# An antibody against a bacterial acetyltransferase, change by change

Let's begin with the surface the antibody covered: a patch of loops and strand near the C-terminal end of the target sequence, where hydrophobic side chains lay among charged ones. The target was UDP-N-acetylbacillosamine N-acetyltransferase from Fusobacterium perfoetens, possibly just one domain of it, and the binder was an antibody Fv. Nothing was measured in a lab: every structure and outcome here was computed.

The target sequence: MDHDCVIADYTHISIGAHVAGTVNIGECTWIGAGAIVCNNLSICAECMIGAGALVLRNIIDSGTYIGVPAKLKE

The starting antibody: VH: EVKLVESGGGLVKLGGSLKLSCAASGFTFSEHSMSWVRQTPEKRLELVAAINADGSKIYYPDTVKGLFTISRDNAKNTLYLQMSRLKSEDTALYYCTRGFSKSNPLSIAAYWGQGTSVTVSS VL: DIVLTQSTSSLSASLGDRVTITCRASQDINRVLSWYQQRPDGTVKLLIYYADDLKSGVPSRFSGSGSGTDYSLTITNLEQEDIATYFCQQISSSGSSTFGGGTKLEIK

The predicted pose of the binder on its target:
């Protein structure tokens, strides 16, 4: 977990996950094992970031995001 | 099939009030944010109200704050828009939309209804 | 407020063409941009969200691109059913949402 991140209450960052610099993570958001969150991004509350997912953009809608690159599971 | 059916539109005089309804089916209504988007006669789209799934968070743009009230009844799967002190600028086609998000009122409008027309006459 | 400008209000193209519709934001919107199709009967559908994610059920001939302030929607192999007005929308981290003015697509 890199510098200048803001991590809200009730979040979980799983083993092997990498959160780059200047990232904001909303409350009740789960970052799955081995997932990567690129720098200068915000993830809203109540998200599930799947194991191994690569987050390359801001996430504003709560939900489950999976894959490389991470996309909303509709 | 996600279905949103708006109703309650019509002709109303300046300064009048009108309450719109949106009946929702085909999804778990209580798990999704909802919004009202209007289209003016000039064909411009404007978000006028949004509400999260449990109704605890609401958004209004400054243009309608204090004039419009969004609400939802999760037991009846119905979204509402109470409009007050109507002006000619409120003449529009009013769409109900369903978001992806549960907790954020502002959400990508994943599904849209057919719209209900409101005409404000002098 | 963040202003979205669709510089072309109307365009005409032939069946089978490739068309590109643009949307420019007054400030960086961090790829939180959606594209909507409004058909002549008033039916509105989400096509693209997060700049380039295709909504389920939307034909792959629709695609989105862009970052920062400049975004575009591309339609390939233009079909008669693509006669519509296309709107972009942003949702900002500061808690607002605005739409572009729309681009009406006609088939010659």
């Amino acid at each position: 977990m890199d510098h200048d991140c803001v991590i809200a209450d009730y979040t979980h960052i799983s083993i092997g996950a990498h959160v780059a610099g200047t990232v904001n993570i909303g409350e009740c958001t789960w970052i799955g094992a081995g997932a990567i969150v690129c720098n200068n991004l915000s993830i809203c509350a109540e998200c599930m970031i799947g194991a191994g997912a690569l987050v390359l953009r801001n996430i504003i809608d709560s939900g489950t995001y999976i894959g490389v690159p991470a996309k909303l599971k509709e | 099939e996600v279905k949103l059916v708006e109703s309650g539109g019509g002709l109303v005089k300046l300064g009048g009030s009108l309450k719109l309804s949106c009946a929702a089916s085909g999804f778990t209504f209580s798990e999704h944010s909802m919004s009202w988007v209007r289209q003016t006669p000039e064909k411009r789209l404007e978000l006028v109200a949004a509400i999260n799934a449990d109704g605890s968070k609401i958004y209004y743009p400054d243009t309608v704050k204090g004039l419009f009230t969004i609400s939802r009844d999760n037991a009846k799967n119905t979204l509402y828009l109470q409009m007050s002190r109507l002006k000619s600028e409120d003449t529009a086609l009013y769409y109900c939309t369903r978001g992806f998000s549960k907790s954020n009122p502002l959400s990508i409008a994943a599904y849209w209804g057919q719209g209900t027309s409101v005409t404000v006459s002098s | 407020d963040i202003v979205l400008t669709q510089s072309t209000s109307s365009l005409s193209a032939s069946l089978g063409d490739r068309v590109t519709i643009t949307c420019r934001a007054s400030q960086d919107i961090n790829r939180v941009l959606s594209w909507y199709q409004q058909r002549p009967d008033g039916t509105v559908k989400l096509l693209i969200y997060y700049a380039d994610d295709l909504k389920s059920g939307v034909p792959s001939r629709f695609s989105g691109s862009g970052s920062g302030t400049d975004y575009s929607l591309t339609i390939t192999n233009l079909e008669q059913e693509d006669i519509a007005t296309y709107f972009c929308q942003q949702i900002s981290s500061s808690g607002s949402s605005t739409f572009g003015g729309g681009t009406k697509l006609e088939i010659k």

Numbering ran sequentially along each chain, rather than by an antibody scheme. At the start, heavy-chain CDR-H3 lay against target I60, D61 and S62, while the light chain reached from target R57 across I60 to E74. Each mutant was made from the best design so far, which I'll call the parent, and compared with it.

## Heavy-chain K102G and light-chain Y50L

For this mutant, predicted affinity was lower than the parent's. Heavy-chain K102 had hydrogen-bonded to target S62 through its backbone. Light-chain Y50, in CDR-L2, had rested against target R57, I59, I60 and Y65 amid a network of hydrogen bonds. Leucine offers neither ring nor hydroxyl, and glycine loosens a loop, but with no reliable pose we couldn't separate their effects.

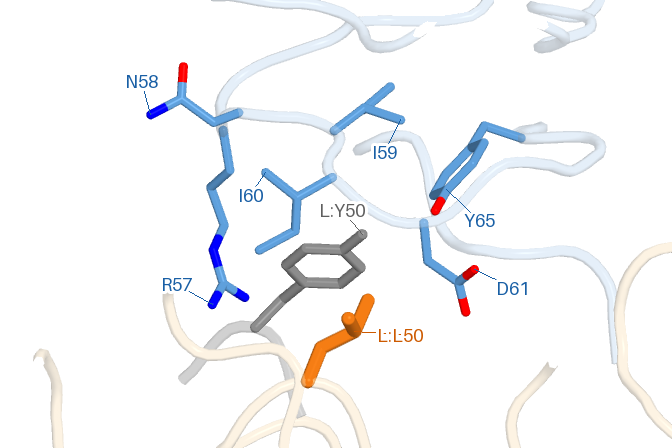
Light-chain Y50L beside target R57, I59, I60 and Y65, with the old side chain gray, the new one orange and target residues blue. The close-ups each come from a single predicted structure, whose polar contacts are dashed; the text follows the consensus of the predictions, so the two can differ.

## Light-chain N30T and Y49L

Following these changes, predicted affinity decreased. N30, in CDR-L1, had only grazed target N58, whereas framework Y49 had leaned on target L72 and E74 and hydrogen-bonded to E74. Leucine's side chain can't make that bond, a plausible cost, though the mutant's placement was uncertain.

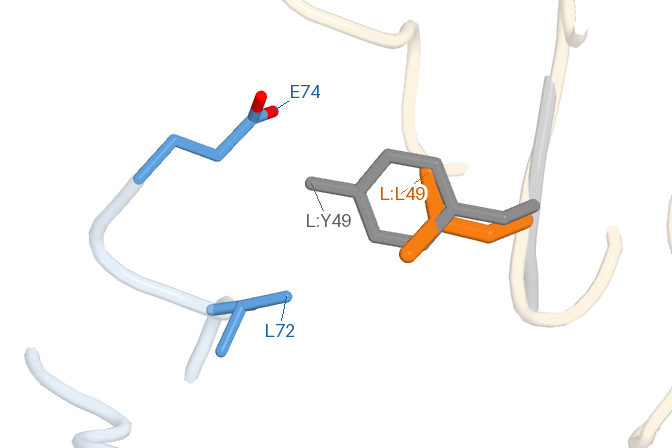
Light-chain Y49L with target L72 and E74.

## Heavy-chain F100W and light-chain I91F

The verdict here was reduced predicted binding. Heavy-chain F100 had sat against target D61, L72 and E74, and light-chain I91, in CDR-L3, against target I60. Both replacements were bulkier, so crowding was possible, but no dependable pose emerged to show it.

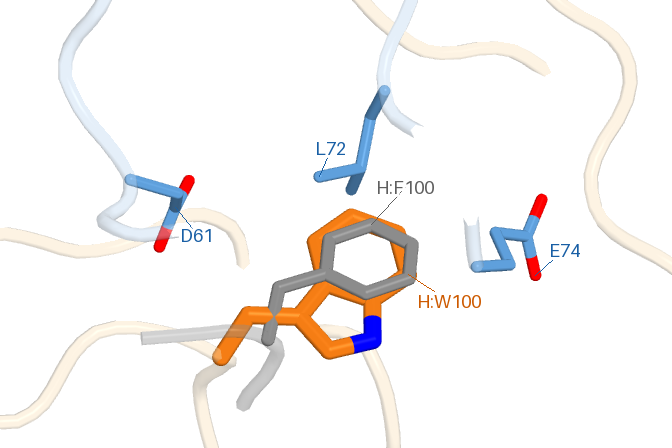
Heavy-chain F100W with target D61, L72 and E74.

## Heavy-chain L106V and light-chain D52E

Against the target, this mutant showed essentially no change in predicted affinity. Heavy-chain 106, in CDR-H3, went from brushing target D61 to brushing I60. Light-chain D52 had formed a salt bridge with target R57; the longer glutamate merely grazed P69, and light-chain Y50 lost its backbone bond to R57. That salt bridge was apparently dispensable. The starting design remained the parent.

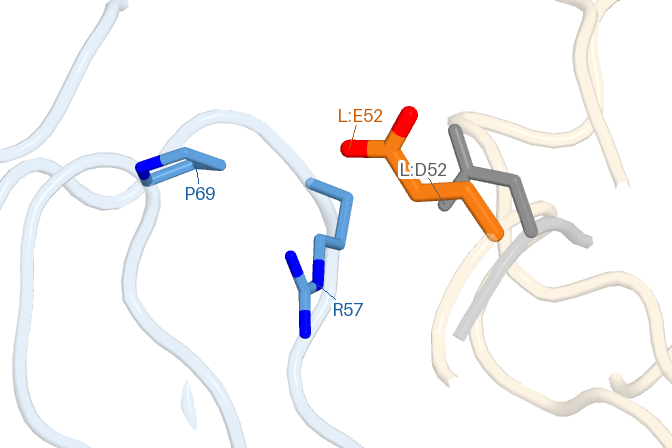
Light-chain D52E with target R57 and P69.

## Heavy-chain S101G

This mutant's predicted affinity was far higher than the parent's. Serine had touched target D61 and hydrogen-bonded to S62; glycine kept only the backbone bond to D61. But look at its neighbours: heavy-chain K102 gained packing and a salt bridge with target E46, and heavy-chain S103 gained a hydrogen bond to the same residue. Removing the side chain probably let CDR-H3 settle where it could reach E46. This became the parent.

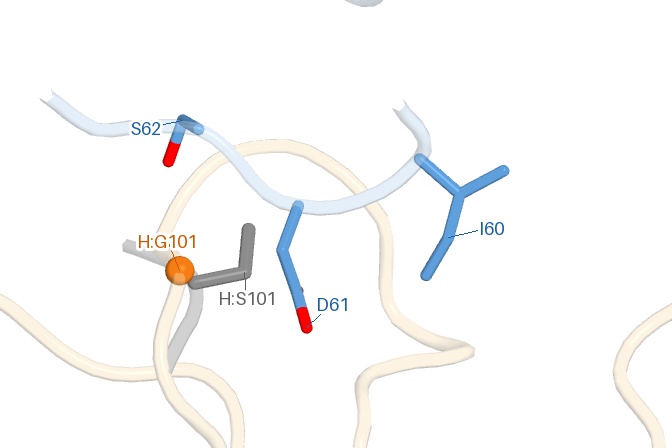
Heavy-chain S101G with target I60, D61 and S62.

## Light-chain N30H and D52W

With these changes, predicted affinity increased. Where asparagine had hardly reached target N58, histidine lay against L41 and N58, hydrogen-bonded to the N40 backbone and paired backbone to backbone with N58. Tryptophan traded the salt bridge for packing on target R57 and P69, both suitable partners for a broad ring.

Nearby, light-chain R31 exchanged an unfavorable charge encounter with target R57 for packing and a bond to the L56 backbone. Light-chain V32 reached target N58, while light-chain D53 lost its salt bridge to target K71. Neither change could claim the gain alone, and both were carried forward.

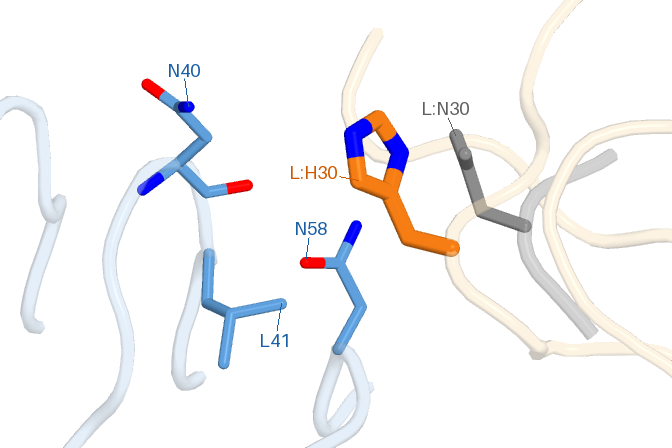
Light-chain N30H with target N40, L41 and N58.

## Light-chain H30F and V32Y

The verdict on this pair was sharply reduced predicted binding, with no trustworthy pose. Phenylalanine lacks the ring nitrogens that let H30 bond to the target N40 backbone. Tyrosine may also have been too large where V32 had fitted against target N58 and I60.

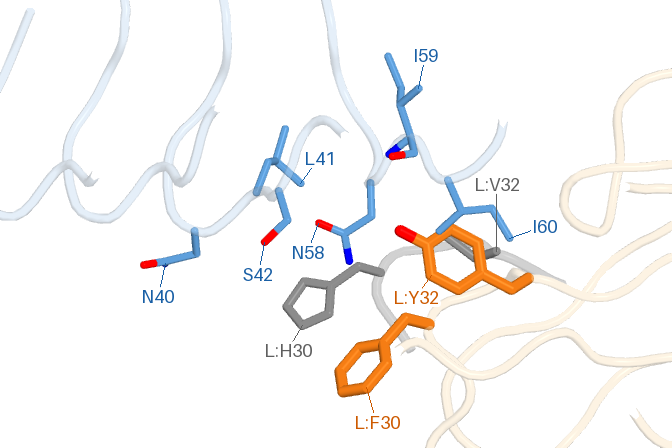
Light-chain V32Y and H30F with target N40, L41, N58 and I60.

## Heavy-chain S103N

This mutant took a large loss in predicted affinity. Serine had hydrogen-bonded to target E46; asparagine engaged D61 and S62 instead. Heavy-chain K102 lost its links to target E46 and S62, and heavy-chain N104 its bond to the target I60 backbone. The longer side chain seemed to have pulled the loop out of register.

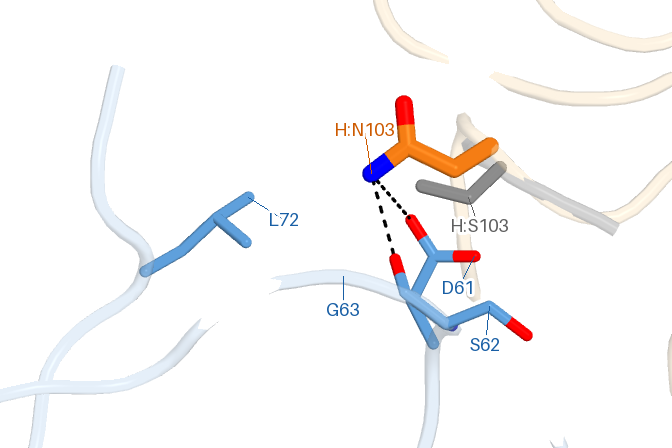
Heavy-chain S103N with target D61 and S62, the old binder laid onto the new pose.

## Light-chain D53Q

Predicted affinity for this mutant was far lower than the parent's. D53, in CDR-L2, had formed a salt bridge with target R57 and rested against K71. Glutamine is neutral and longer, so lost charge or poor fit could have been responsible; the pose was too uncertain to say.

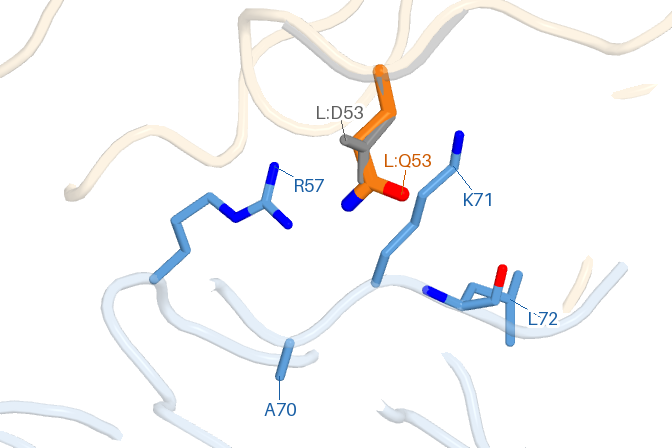
Light-chain D53Q near target R57 and K71, the mutant laid onto the parent's pose.

## Heavy-chain G101K and light-chain Y49W

After these changes, predicted affinity fell steeply, and no convincing pose remained. Lysine put a long side chain where glycine's backbone had met target D61. Tryptophan added bulk and removed the hydroxyl with which light-chain Y49 could bond to target E74. Either might have spoiled the fit.

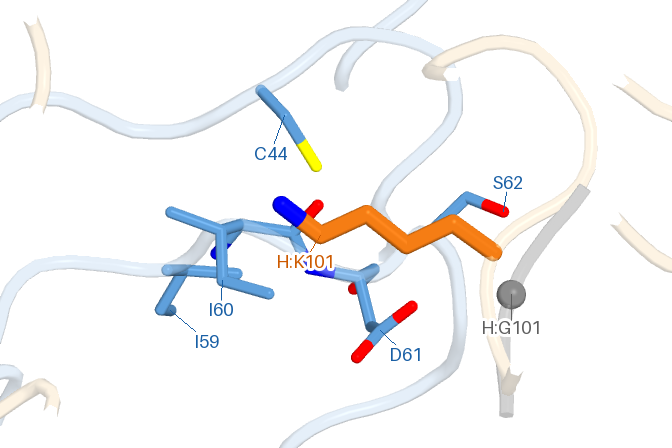
Heavy-chain G101K near target I60, D61 and S62, the mutant laid onto the parent's pose.

## Heavy-chain F100L and light-chain S93G

The verdict was weaker predicted binding. Leucine kept phenylalanine's contact with target D61 but missed L72 and E74, and light-chain Y49 lost its hold on those same residues. Perhaps the two rings had supported each other. Light-chain S93, in CDR-L3, had only skimmed target S42 and N58, and glycine made no lasting contact.

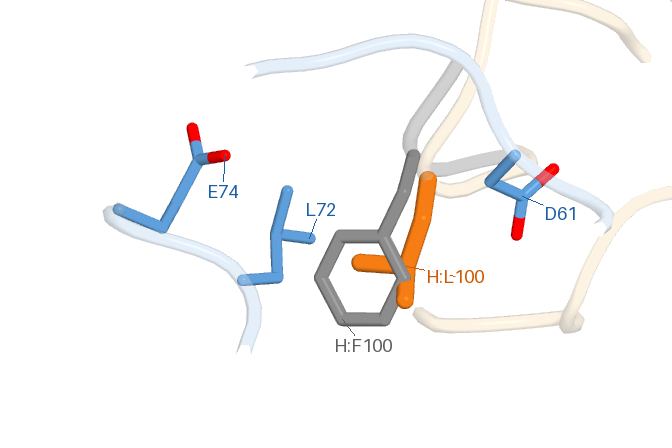
Heavy-chain F100L with target D61, L72 and E74.

## Heavy-chain S103T and light-chain R31V

This mutant showed a gain in predicted affinity. Threonine gave up serine's bonds to target E46 and S62, but bonded to the A45 backbone and nestled against A45, E46 and S62, plausibly helped by its extra methyl. Valine lost arginine's bond to the target L56 backbone, yet still touched R57 without placing a positive charge beside it. Light-chain W52 also reached target L56. Both changes entered the parent, their separate contributions unknown.

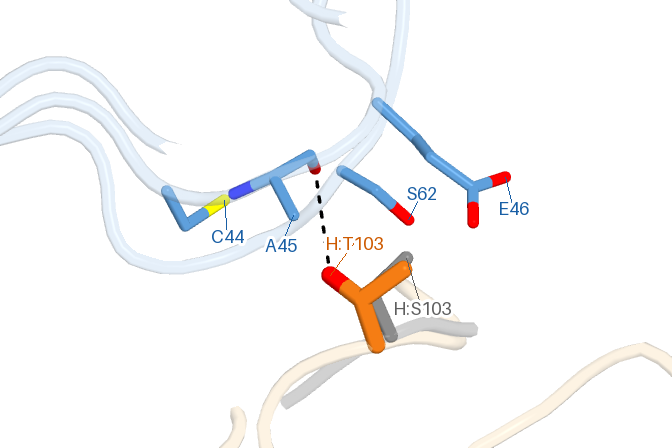
Heavy-chain S103T with target A45, E46 and S62.

## Heavy-chain L106M and light-chain Y50W

Here predicted affinity was much lower than the parent's. Heavy-chain 106 remained marginal, skimming target I60 and now D61. Tryptophan kept contact with target R57, I59 and Y65 and bonded to the N58 backbone, but lost tyrosine's packing on I60 and its bonds to I60, D61 and Y65.

Heavy-chain F100 also let go of target L72 and E74, and heavy-chain K102 lost its E46 salt bridge. New contacts from light-chain H30 to target N40 and light-chain D53 to target K71 evidently didn't compensate.

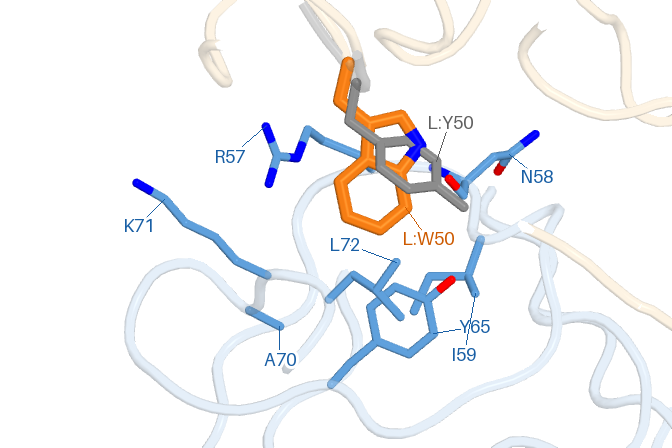
Light-chain Y50W with target R57, N58, I59 and Y65.

## Light-chain Y49R

With this change, predicted affinity dropped sharply. You might have expected arginine to pair with target E74, but it touched only L72, losing tyrosine's contacts with E74. Heavy-chain F100 lost E74 too, and heavy-chain K102 lost its links to target E46 and S62. This framework tyrosine apparently helped seat CDR-H3 as well.

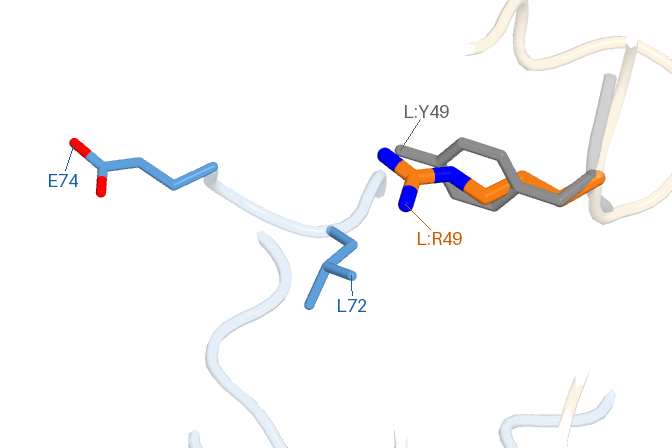
Light-chain Y49R with target L72 and E74.

## Heavy-chain G101K and T103P

The verdict was greatly reduced predicted binding. Lysine only grazed target D61 and S62, without glycine's backbone bond. Proline still touched target A45 and S62 but, lacking a hydrogen-bond donor, lost the bond to A45, along with the E46 contact. Heavy-chain I108 lost its bond to target D61, and both heavy-chain F100 and light-chain Y49 lost their packing on E74, suggesting a wider shift.

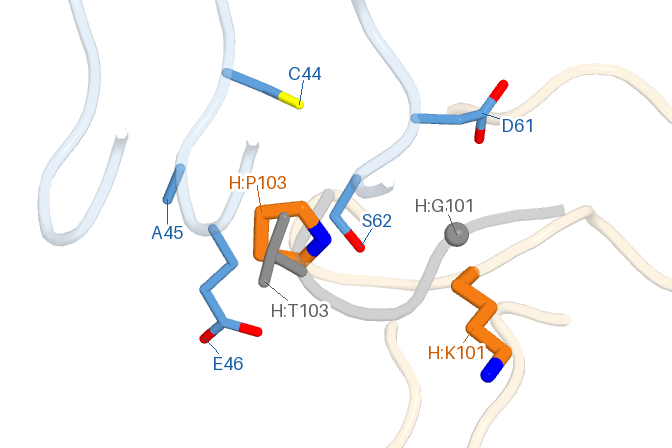
Heavy-chain T103P and G101K with target A45, E46, D61 and S62.

## Light-chain V32S and Y50V

This mutant suffered a large loss in predicted affinity and couldn't be placed reliably. Both original residues had covered target I60. Serine is smaller and more polar than valine, and valine has neither tyrosine's reach nor its hydroxyl, so that hydrophobic patch probably lost much of its cover.

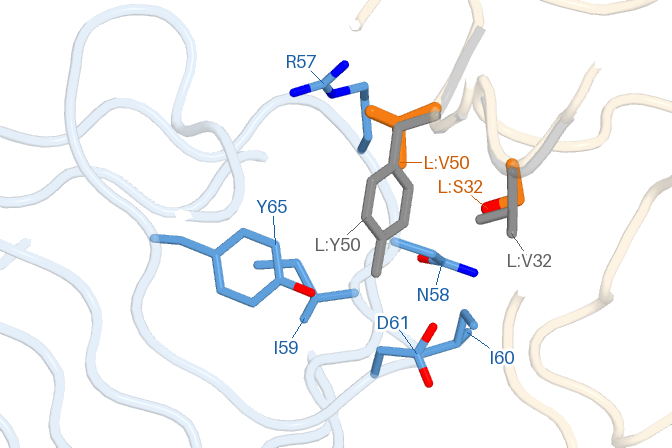
Light-chain Y50V and V32S near target R57, N58, I60 and Y65, the mutant laid onto the parent's pose.

## Light-chain Y50M and D53E

Predicted affinity was far below the parent's, again without a credible pose. Methionine removed the ring and hydroxyl from the site by target I59, I60 and Y65. Glutamate kept the charge that had paired with target R57 but extended its reach. Because they came together, we couldn't tell whether glutamate alone was tolerable.

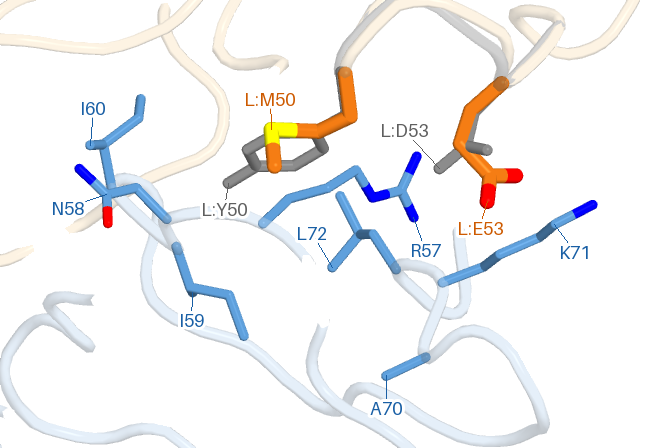
Light-chain Y50M and D53E near target R57, I59, I60 and K71, the mutant laid onto the parent's pose.

## Heavy-chain F100Y and G101S

Following these changes, predicted affinity decreased greatly. Tyrosine kept phenylalanine's contacts with target D61 and L72 but lost E74. The restored serine pressed on D61 again, while heavy-chain K102 lost its salt bridge to target E46 and heavy-chain T103 lost A45. That mirrored what we saw with S101G, although the tyrosine may have contributed.

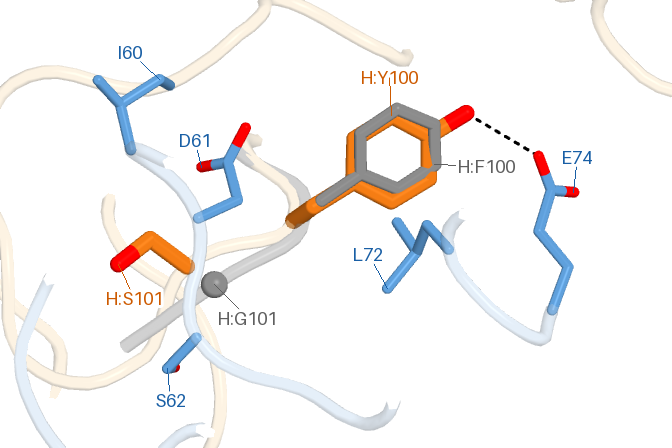
Heavy-chain F100Y and G101S with target D61, L72 and E74.

## The best design and what this target wanted

The best design carried heavy-chain S101G and S103T with light-chain N30H, R31V and D52W. Its modelled interface was confident, and its predicted binding was far better than the starting antibody's.

Its sequence: VH: EVKLVESGGGLVKLGGSLKLSCAASGFTFSEHSMSWVRQTPEKRLELVAAINADGSKIYYPDTVKGLFTISRDNAKNTLYLQMSRLKSEDTALYYCTRGFGKTNPLSIAAYWGQGTSVTVSS VL: DIVLTQSTSSLSASLGDRVTITCRASQDIHVVLSWYQQRPDGTVKLLIYYAWDLKSGVPSRFSGSGSGTDYSLTITNLEQEDIATYFCQQISSSGSSTFGGGTKLEIK

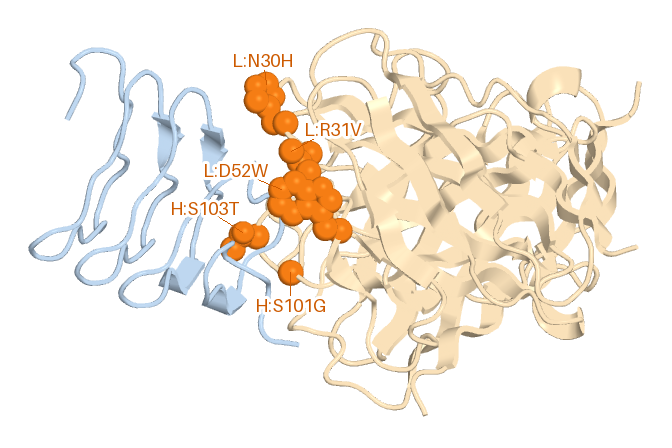
The whole final complex, with the target pale blue, the binder pale orange and side chains that differ from the start as orange spheres.

So what should you take away? On the heavy chain, the predictions favored glycine at 101 against target D61, lysine at 102 paired with E46, and a small hydroxyl-bearing residue at 103, with threonine reaching A45. Heavy-chain N104, S107 and I108 also held target I60 and D61, but were never varied.

Across the middle, the predictions favored keeping the original rings: light-chain Y50 over target I59, I60 and Y65, and light-chain Y49 with heavy-chain F100 over target L72 and E74. Every mutant that replaced one fared worse, though usually alongside another change. Compact, hydrophobic light-chain V32 and I91 completed the cover on target I60.

Around target R57, the favored light-chain combination was aspartate at 53 for the salt bridge, tryptophan at 52 and valine at 31 for packing, and histidine at 30 to reach target N40, L41 and N58.

The predictions argued against adding a side chain at heavy-chain 101, putting asparagine at heavy-chain 103, swapping light-chain D53 for glutamine, or trading the central rings for other shapes, even when an opposite charge lay nearby.